# Substitutions in a nanobody against a stress-response A/B barrel protein

Our target is a stress-response A/B barrel domain-containing protein: MIKHIVMWNLAGDTPESNRQACLLLKALFEGLAGRIPGLLKIEVGVDISRIDYACDVVLYSEFDSNEALAAYATHPEHLRVRRELADSRIARHQVDYAVP

Our starting binder is a nanobody of 123 residues: ELQLVESGGGLVQAGGSLTVSCAASGFNFVAYRMGWSRQAPGKERELVAAIGFFGVADYADTVKGRFTISRDNAKNTLYLQMNSLKPEDTAMYYCAAKYLALGNTNILEADYWGQGTQVTVSG

Co-folded model of the target and the binder:
Amino acid sequence: MIKHIVMWNLAGDTPESNRQACLLLKALFEGLAGRIPGLLKIEVGVDISRIDYACDVVLYSEFDSNEALAAYATHPEHLRVRRELADSRIARHQVDYAVP
Amino acid sequence: ELQLVESGGGLVQAGGSLTVSCAASGFNFVAYRMGWSRQAPGKERELVAAIGFFGVADYADTVKGRFTISRDNAKNTLYLQMNSLKPEDTAMYYCAAKYLALGNTNILEADYWGQGTQVTVSG
């Protein structure tokens, strides 16, 4: 099993526009549940601390294999989500790791 | 109650311009792909344009380059700027909203529709 964890900062002129972007990203990614082969779990958290070094959102996902994670990158539903987000993801940090 | 209300339709000469707008109330505008469809007398309803929260837009080939869709997320308002209008653009124009998070984002299968605004292009 592979855990795929991604943190982003999102574009936004104001705290309210940033919050709306975070909520949209959460809805878009969580809507992939049941639509991606080998995706076992998906959750988006929105940061509540709002401290200087915090990211805006975290994607937590679990895939049954490396092959499933690789296929996800080009899956039509994932590409649709990426298109809707456009250039809104302005910083990215990621950890992928295997568990038994 | 979720409502979409179109306005700005009217009579315009061929080659002219017109902006129609749609006010949305009673729901979270941000979560919806918004769009315009149109229906001329005796014809089936067709897609005109659609736009997501971050401004990613799609257009029917018949209007591409002449029409511009936009949305003001702060005012919950959708716009369609129509330039270089032709008699063939004469139709009832409908505002539509489709929930973005689900896979099917086809505006012709929208969750909510307005009652329409008439655009008539003479000449």

The site is mostly helical. One stretch of the target presents Q20, A21, L23, L24, A27, L28 and G31, a largely nonpolar surface. Another presents the charged E77, R80, R83 and E84, along with L85, while loops add R35, A86 and S88.

Every structure and binding outcome here is computed, not measured. We compare each candidate with the template, meaning the best design so far. Substitutions are always in the binder, and numbering is sequential along each chain, with no antibody scheme.

Candidate 1. We begin in CDR2 with F54N, replacing a ring that rests against target A21, L24, L85 and S88. With this substitution, the target is predicted to find the binder a looser partner. No reliable bound arrangement emerges, but a small polar amide presumably cannot cover that mostly nonpolar patch.

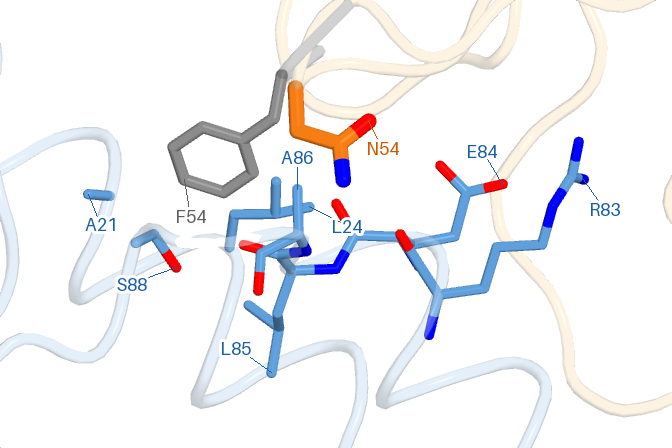
F54N is laid onto the template's pose near target A21, L24, L85 and S88, with the old side chain gray, the new one orange and target residues blue. Dashes in these pictures mark polar contacts in a single prediction; only those that persist from model to model count as bonds in the text.

Candidate 2. A101Y enlarges a CDR3 alanine that touches target A27 and hydrogen-bonds through its backbone to target R80. This is likely a poorer binder than the template. The complex cannot be modelled with confidence, and one reading is that a ring finds no room where the methyl group sits.

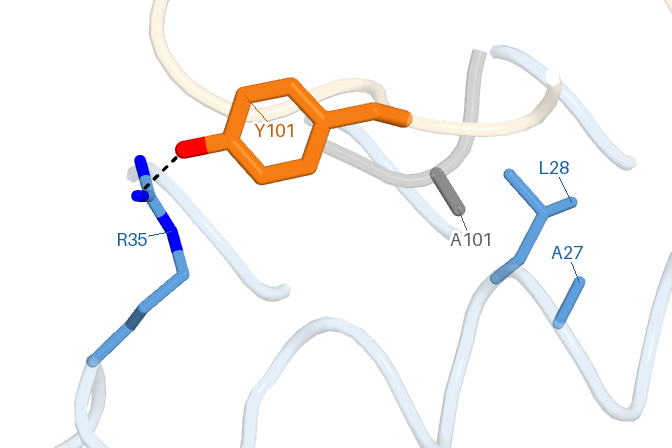
A101Y is shown with target A27, L28 and R35.

Candidate 3. In CDR1, A31L replaces an alanine that has no consistent contact with the target. The prediction is improved binding. The leucine reaches target L24, probably burying nonpolar surface that alanine is too short to cover. We carry A31L forward.

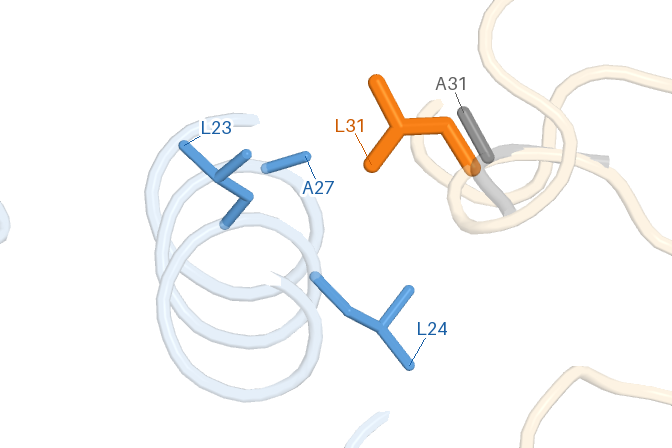
A31L is shown with target L23, L24 and A27.

Candidate 4. F53Y adds a hydroxyl to a CDR2 ring that lies against target L24. Predicted affinity increases over the template. The tyrosine lies against the same leucine, so the contacts do not explain the gain, though a polar tip might suit a partly exposed position. F53Y joins the template.

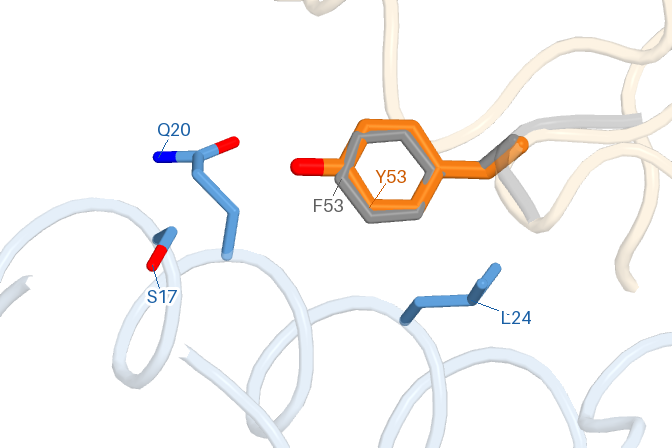
F53Y is shown with target S17, Q20 and L24.

Candidate 5. G103F puts a ring on a CDR3 glycine that only grazes target R35, E77 and R80. It is likely a wash. The phenylalanine just brushes R80, suggesting that it finds little to bury. Binder L100 does pick up target L28, but the template stays as it is.

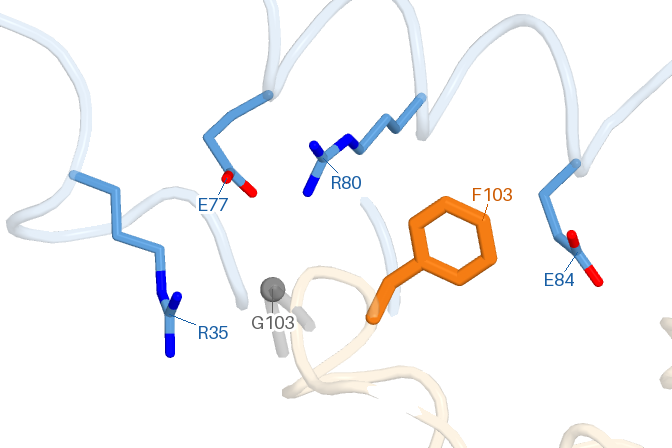
G103F is shown with target R35, E77, R80 and E84.

Candidate 6. F54R takes us back to the ring that meets target A21, L24, L85 and S88. The target is expected to find this a far looser partner. We get no dependable pose to inspect. Both asparagine and arginine do worse here, which suggests a need for nonpolar bulk, and a charge would be especially costly to bury.

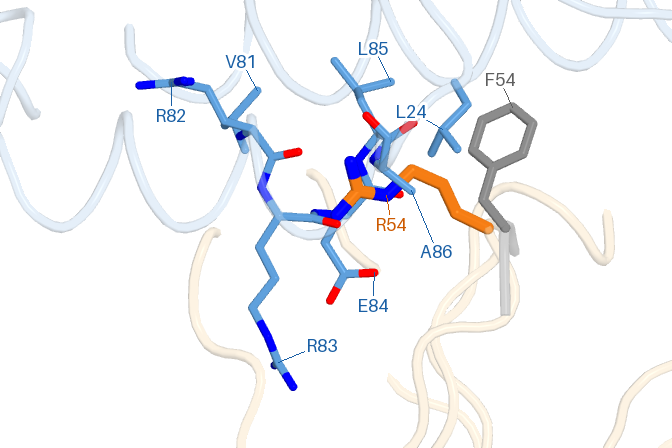
F54R is laid onto the template's pose near target L24, R83, E84 and L85.

Candidate 7. D58Q removes the charge from a CDR2 aspartate that forms a salt bridge with target R83. We predict a poorer binder than the template. Glutamine holds no lasting contact, and R83 also parts from binder V56 and from the like-charged binder R33. The acid may therefore hold this target arginine in place.

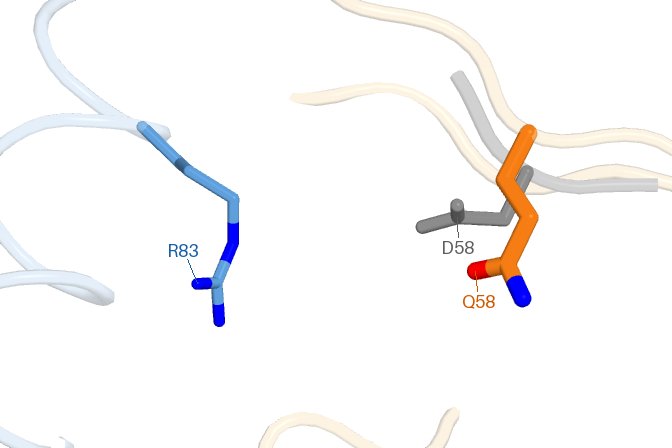
D58Q is shown with target R83.

Candidate 8. A101W puts tryptophan in place of the alanine that sits on target A27 and bonds through its backbone to target R80. The computed verdict is weakened binding. Tryptophan merely skims target A27, G31 and R80, and the hydrogen bond is gone. Together with the tyrosine result, this suggests that large rings keep the loop from settling against the helix.

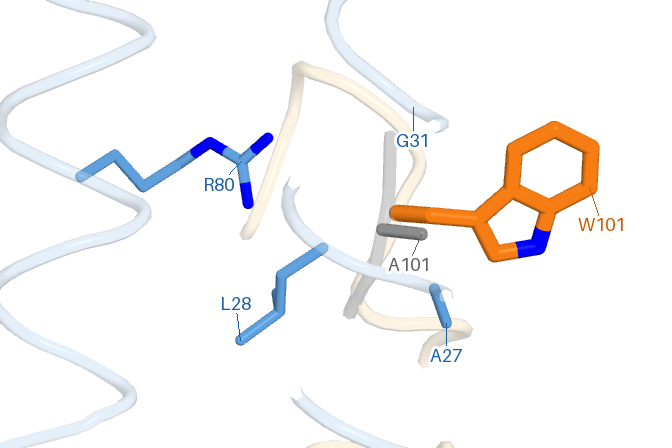
A101W is shown with target A27, L28, G31 and R80.

Candidate 9. V56G strips the side chain from a CDR2 valine that leans on target R83. Modelled affinity decreases. Glycine makes no stable contact, binder D58 loses its salt bridge to R83, and binder R33 is no longer near that arginine. The valine and the aspartate seem to work together, since changing either can cost the other its contact.

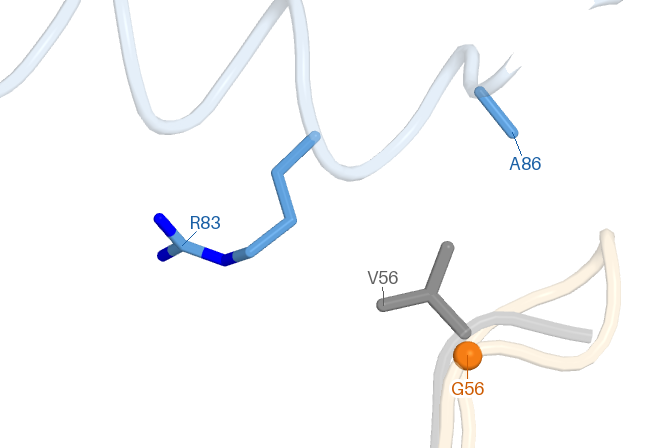
V56G is shown with target R83 and A86.

Candidate 10. In CDR3, L100H replaces a leucine that touches target E84 and makes a backbone hydrogen bond to target R80. This is likely neither a gain nor a loss. Histidine keeps the bond and exchanges E84 for target L24 and L28, plausibly an even trade. The template keeps its leucine.

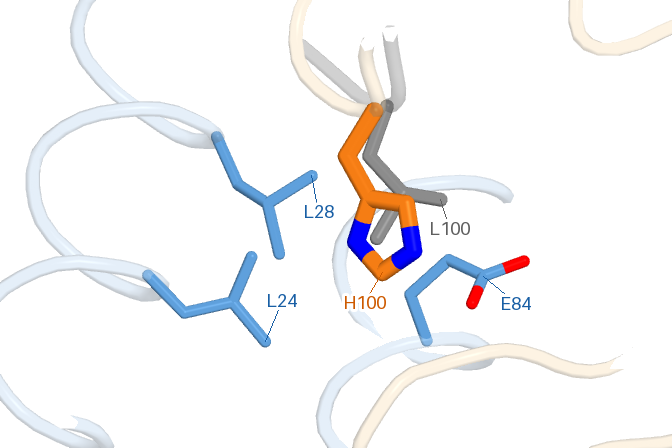
L100H is shown with target L24, L28 and E84.

Candidate 11. G52K places a positive charge on a CDR2 glycine that lies just within reach of target E84. The target is predicted to find this binder a much looser partner. No trustworthy pose results, so we have no evidence of a salt bridge. Lysine may be too bulky here, or the loop may need a backbone shape that favors glycine.

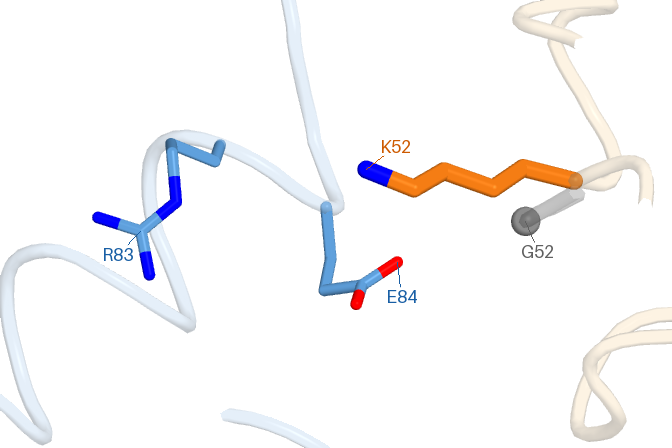
G52K is shown with target R83 and E84.

Candidate 12. L102E puts an acid in CDR3 where leucine lightly brushes target R35 and R80. It is likely on par with the template and is not kept. The glutamate makes a backbone hydrogen bond to R80 but no salt bridge, so its charge probably contributes little.

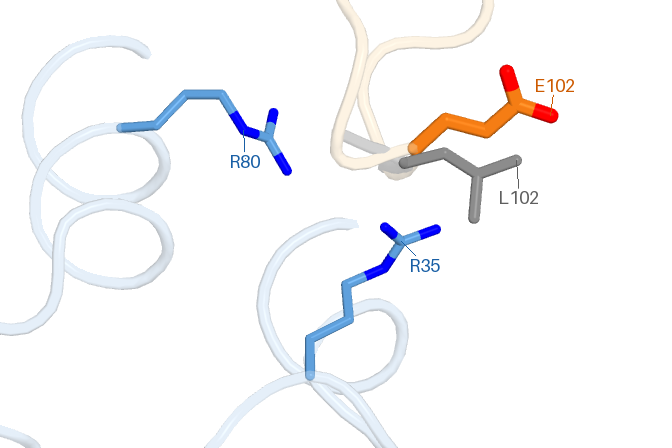
L102E is shown with target R35 and R80.

Candidate 13. N28I changes a CDR1 asparagine in glancing contact with target Q20 and L23. The prediction is unchanged binding, and the template stands. Isoleucine finds no regular partner, which suggests that this position lies at the rim of the interface.

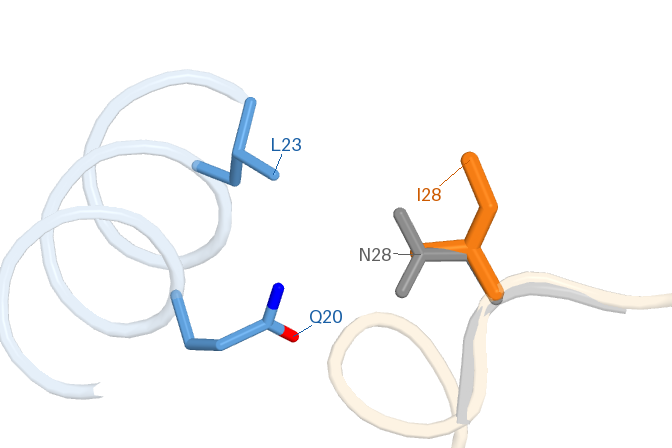
N28I is shown with target Q20 and L23.

Candidate 14. D58W swaps the aspartate paired with target R83 for a large aromatic residue. Predicted affinity falls sharply. The salt bridge disappears, and tryptophan establishes nothing in its place. Losing the charge fits both substitutions here, although the contacts do not tell us why this one costs more than glutamine.

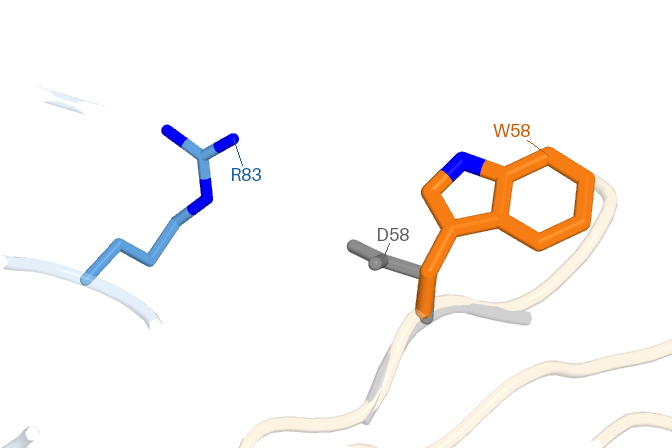
D58W is shown with target R83.

Candidate 15. L100M revisits the leucine that rests on target E84 with its backbone bonded to target R80. It is likely an improvement. Methionine keeps both interactions and adds target L24. Its flexible, unbranched chain apparently spans the two helical stretches, whereas histidine gives up E84 as it reaches L24. We carry L100M forward.

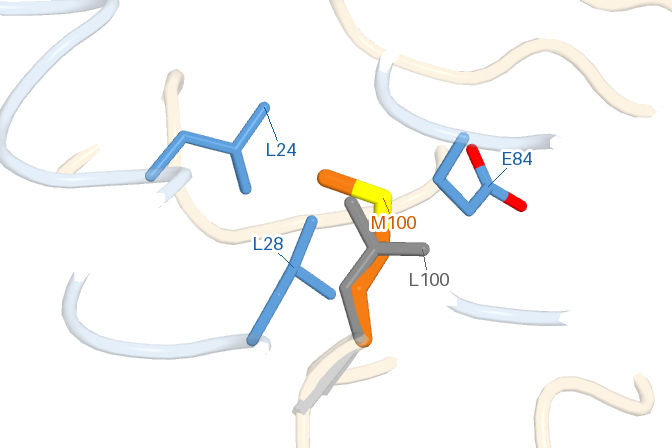
L100M is shown with target L24, L28 and E84.

Candidate 16. M100W replaces that methionine, with its contacts to target L24 and E84 and its backbone bond to target R80. We expect the target to find this a far looser partner. Tryptophan lies against target L24 and L28 but loses both E84 and the hydrogen bond, while binder L31 shifts from target L24 to L23. Leucine, histidine and methionine all keep that bond, so the larger ring may be pushing the loop out of position.

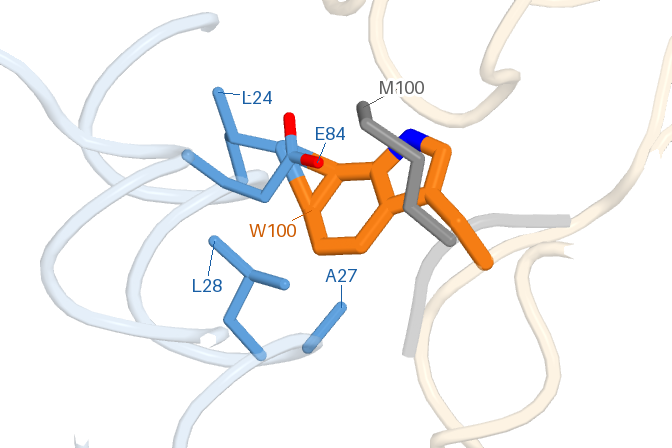
M100W is shown with target L24, A27, L28 and E84.

Candidate 17. L102T puts a small polar residue in place of the leucine that grazes target R35 and R80. It is predicted to bind about as well as the template, which we retain. Threonine gains a backbone hydrogen bond to R35. As with glutamate, the new bond brings no clear benefit, perhaps because water competes for it.

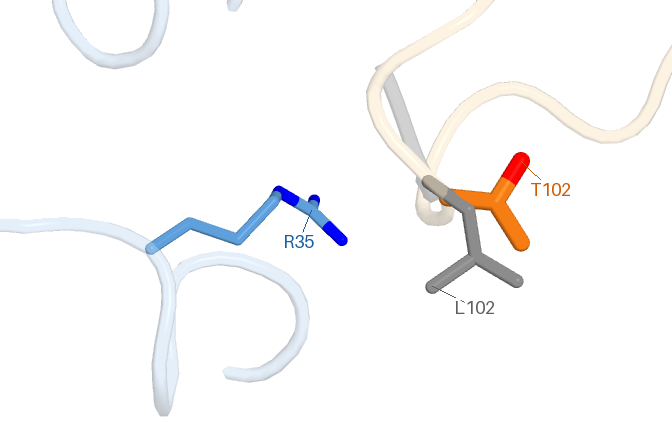
L102T is shown with target R35.

The best design of the series carries A31L, F53Y and L100M: ELQLVESGGGLVQAGGSLTVSCAASGFNFVLYRMGWSRQAPGKERELVAAIGYFGVADYADTVKGRFTISRDNAKNTLYLQMNSLKPEDTAMYYCAAKYMALGNTNILEADYWGQGTQVTVSG

It is predicted to bind far better than the starting nanobody, and its interface is modelled with moderate confidence.

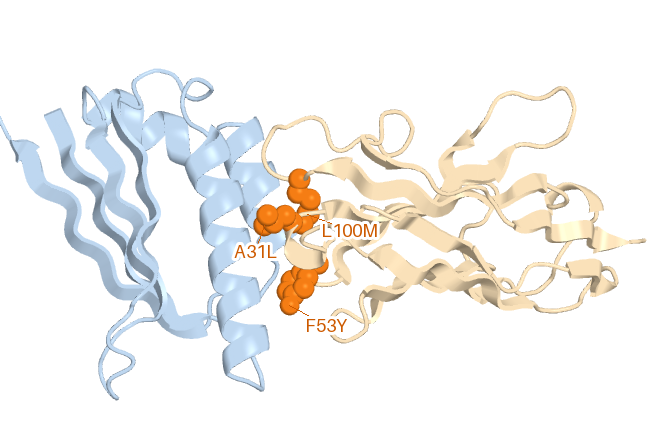
The whole final complex is shown with the target pale blue, the binder pale orange and the side chains that differ from the start as orange spheres.

So what does this target want from a binder? The predictions favor a largely nonpolar cluster around target L24: leucine at binder position 31, tyrosine at 53, phenylalanine at 54 and a flexible methionine at 100, which also touches target E84 and keeps its backbone bond to target R80. On the charged side, they favor an acid at binder position 58 and valine at 56, holding target R83 between them. Binder R33 pairs with target E84 and binder V30 touches target Q20, though neither is varied here.

The predictions argue against small polar or charged replacements for binder F54, against removing the charge at 58 or the side chain at 56, and against tryptophan at 100. They favor keeping binder positions 52 and 101 small, as glycine and alanine. Binder positions 28, 102 and 103 tolerate the substitutions tried, with no predicted gain.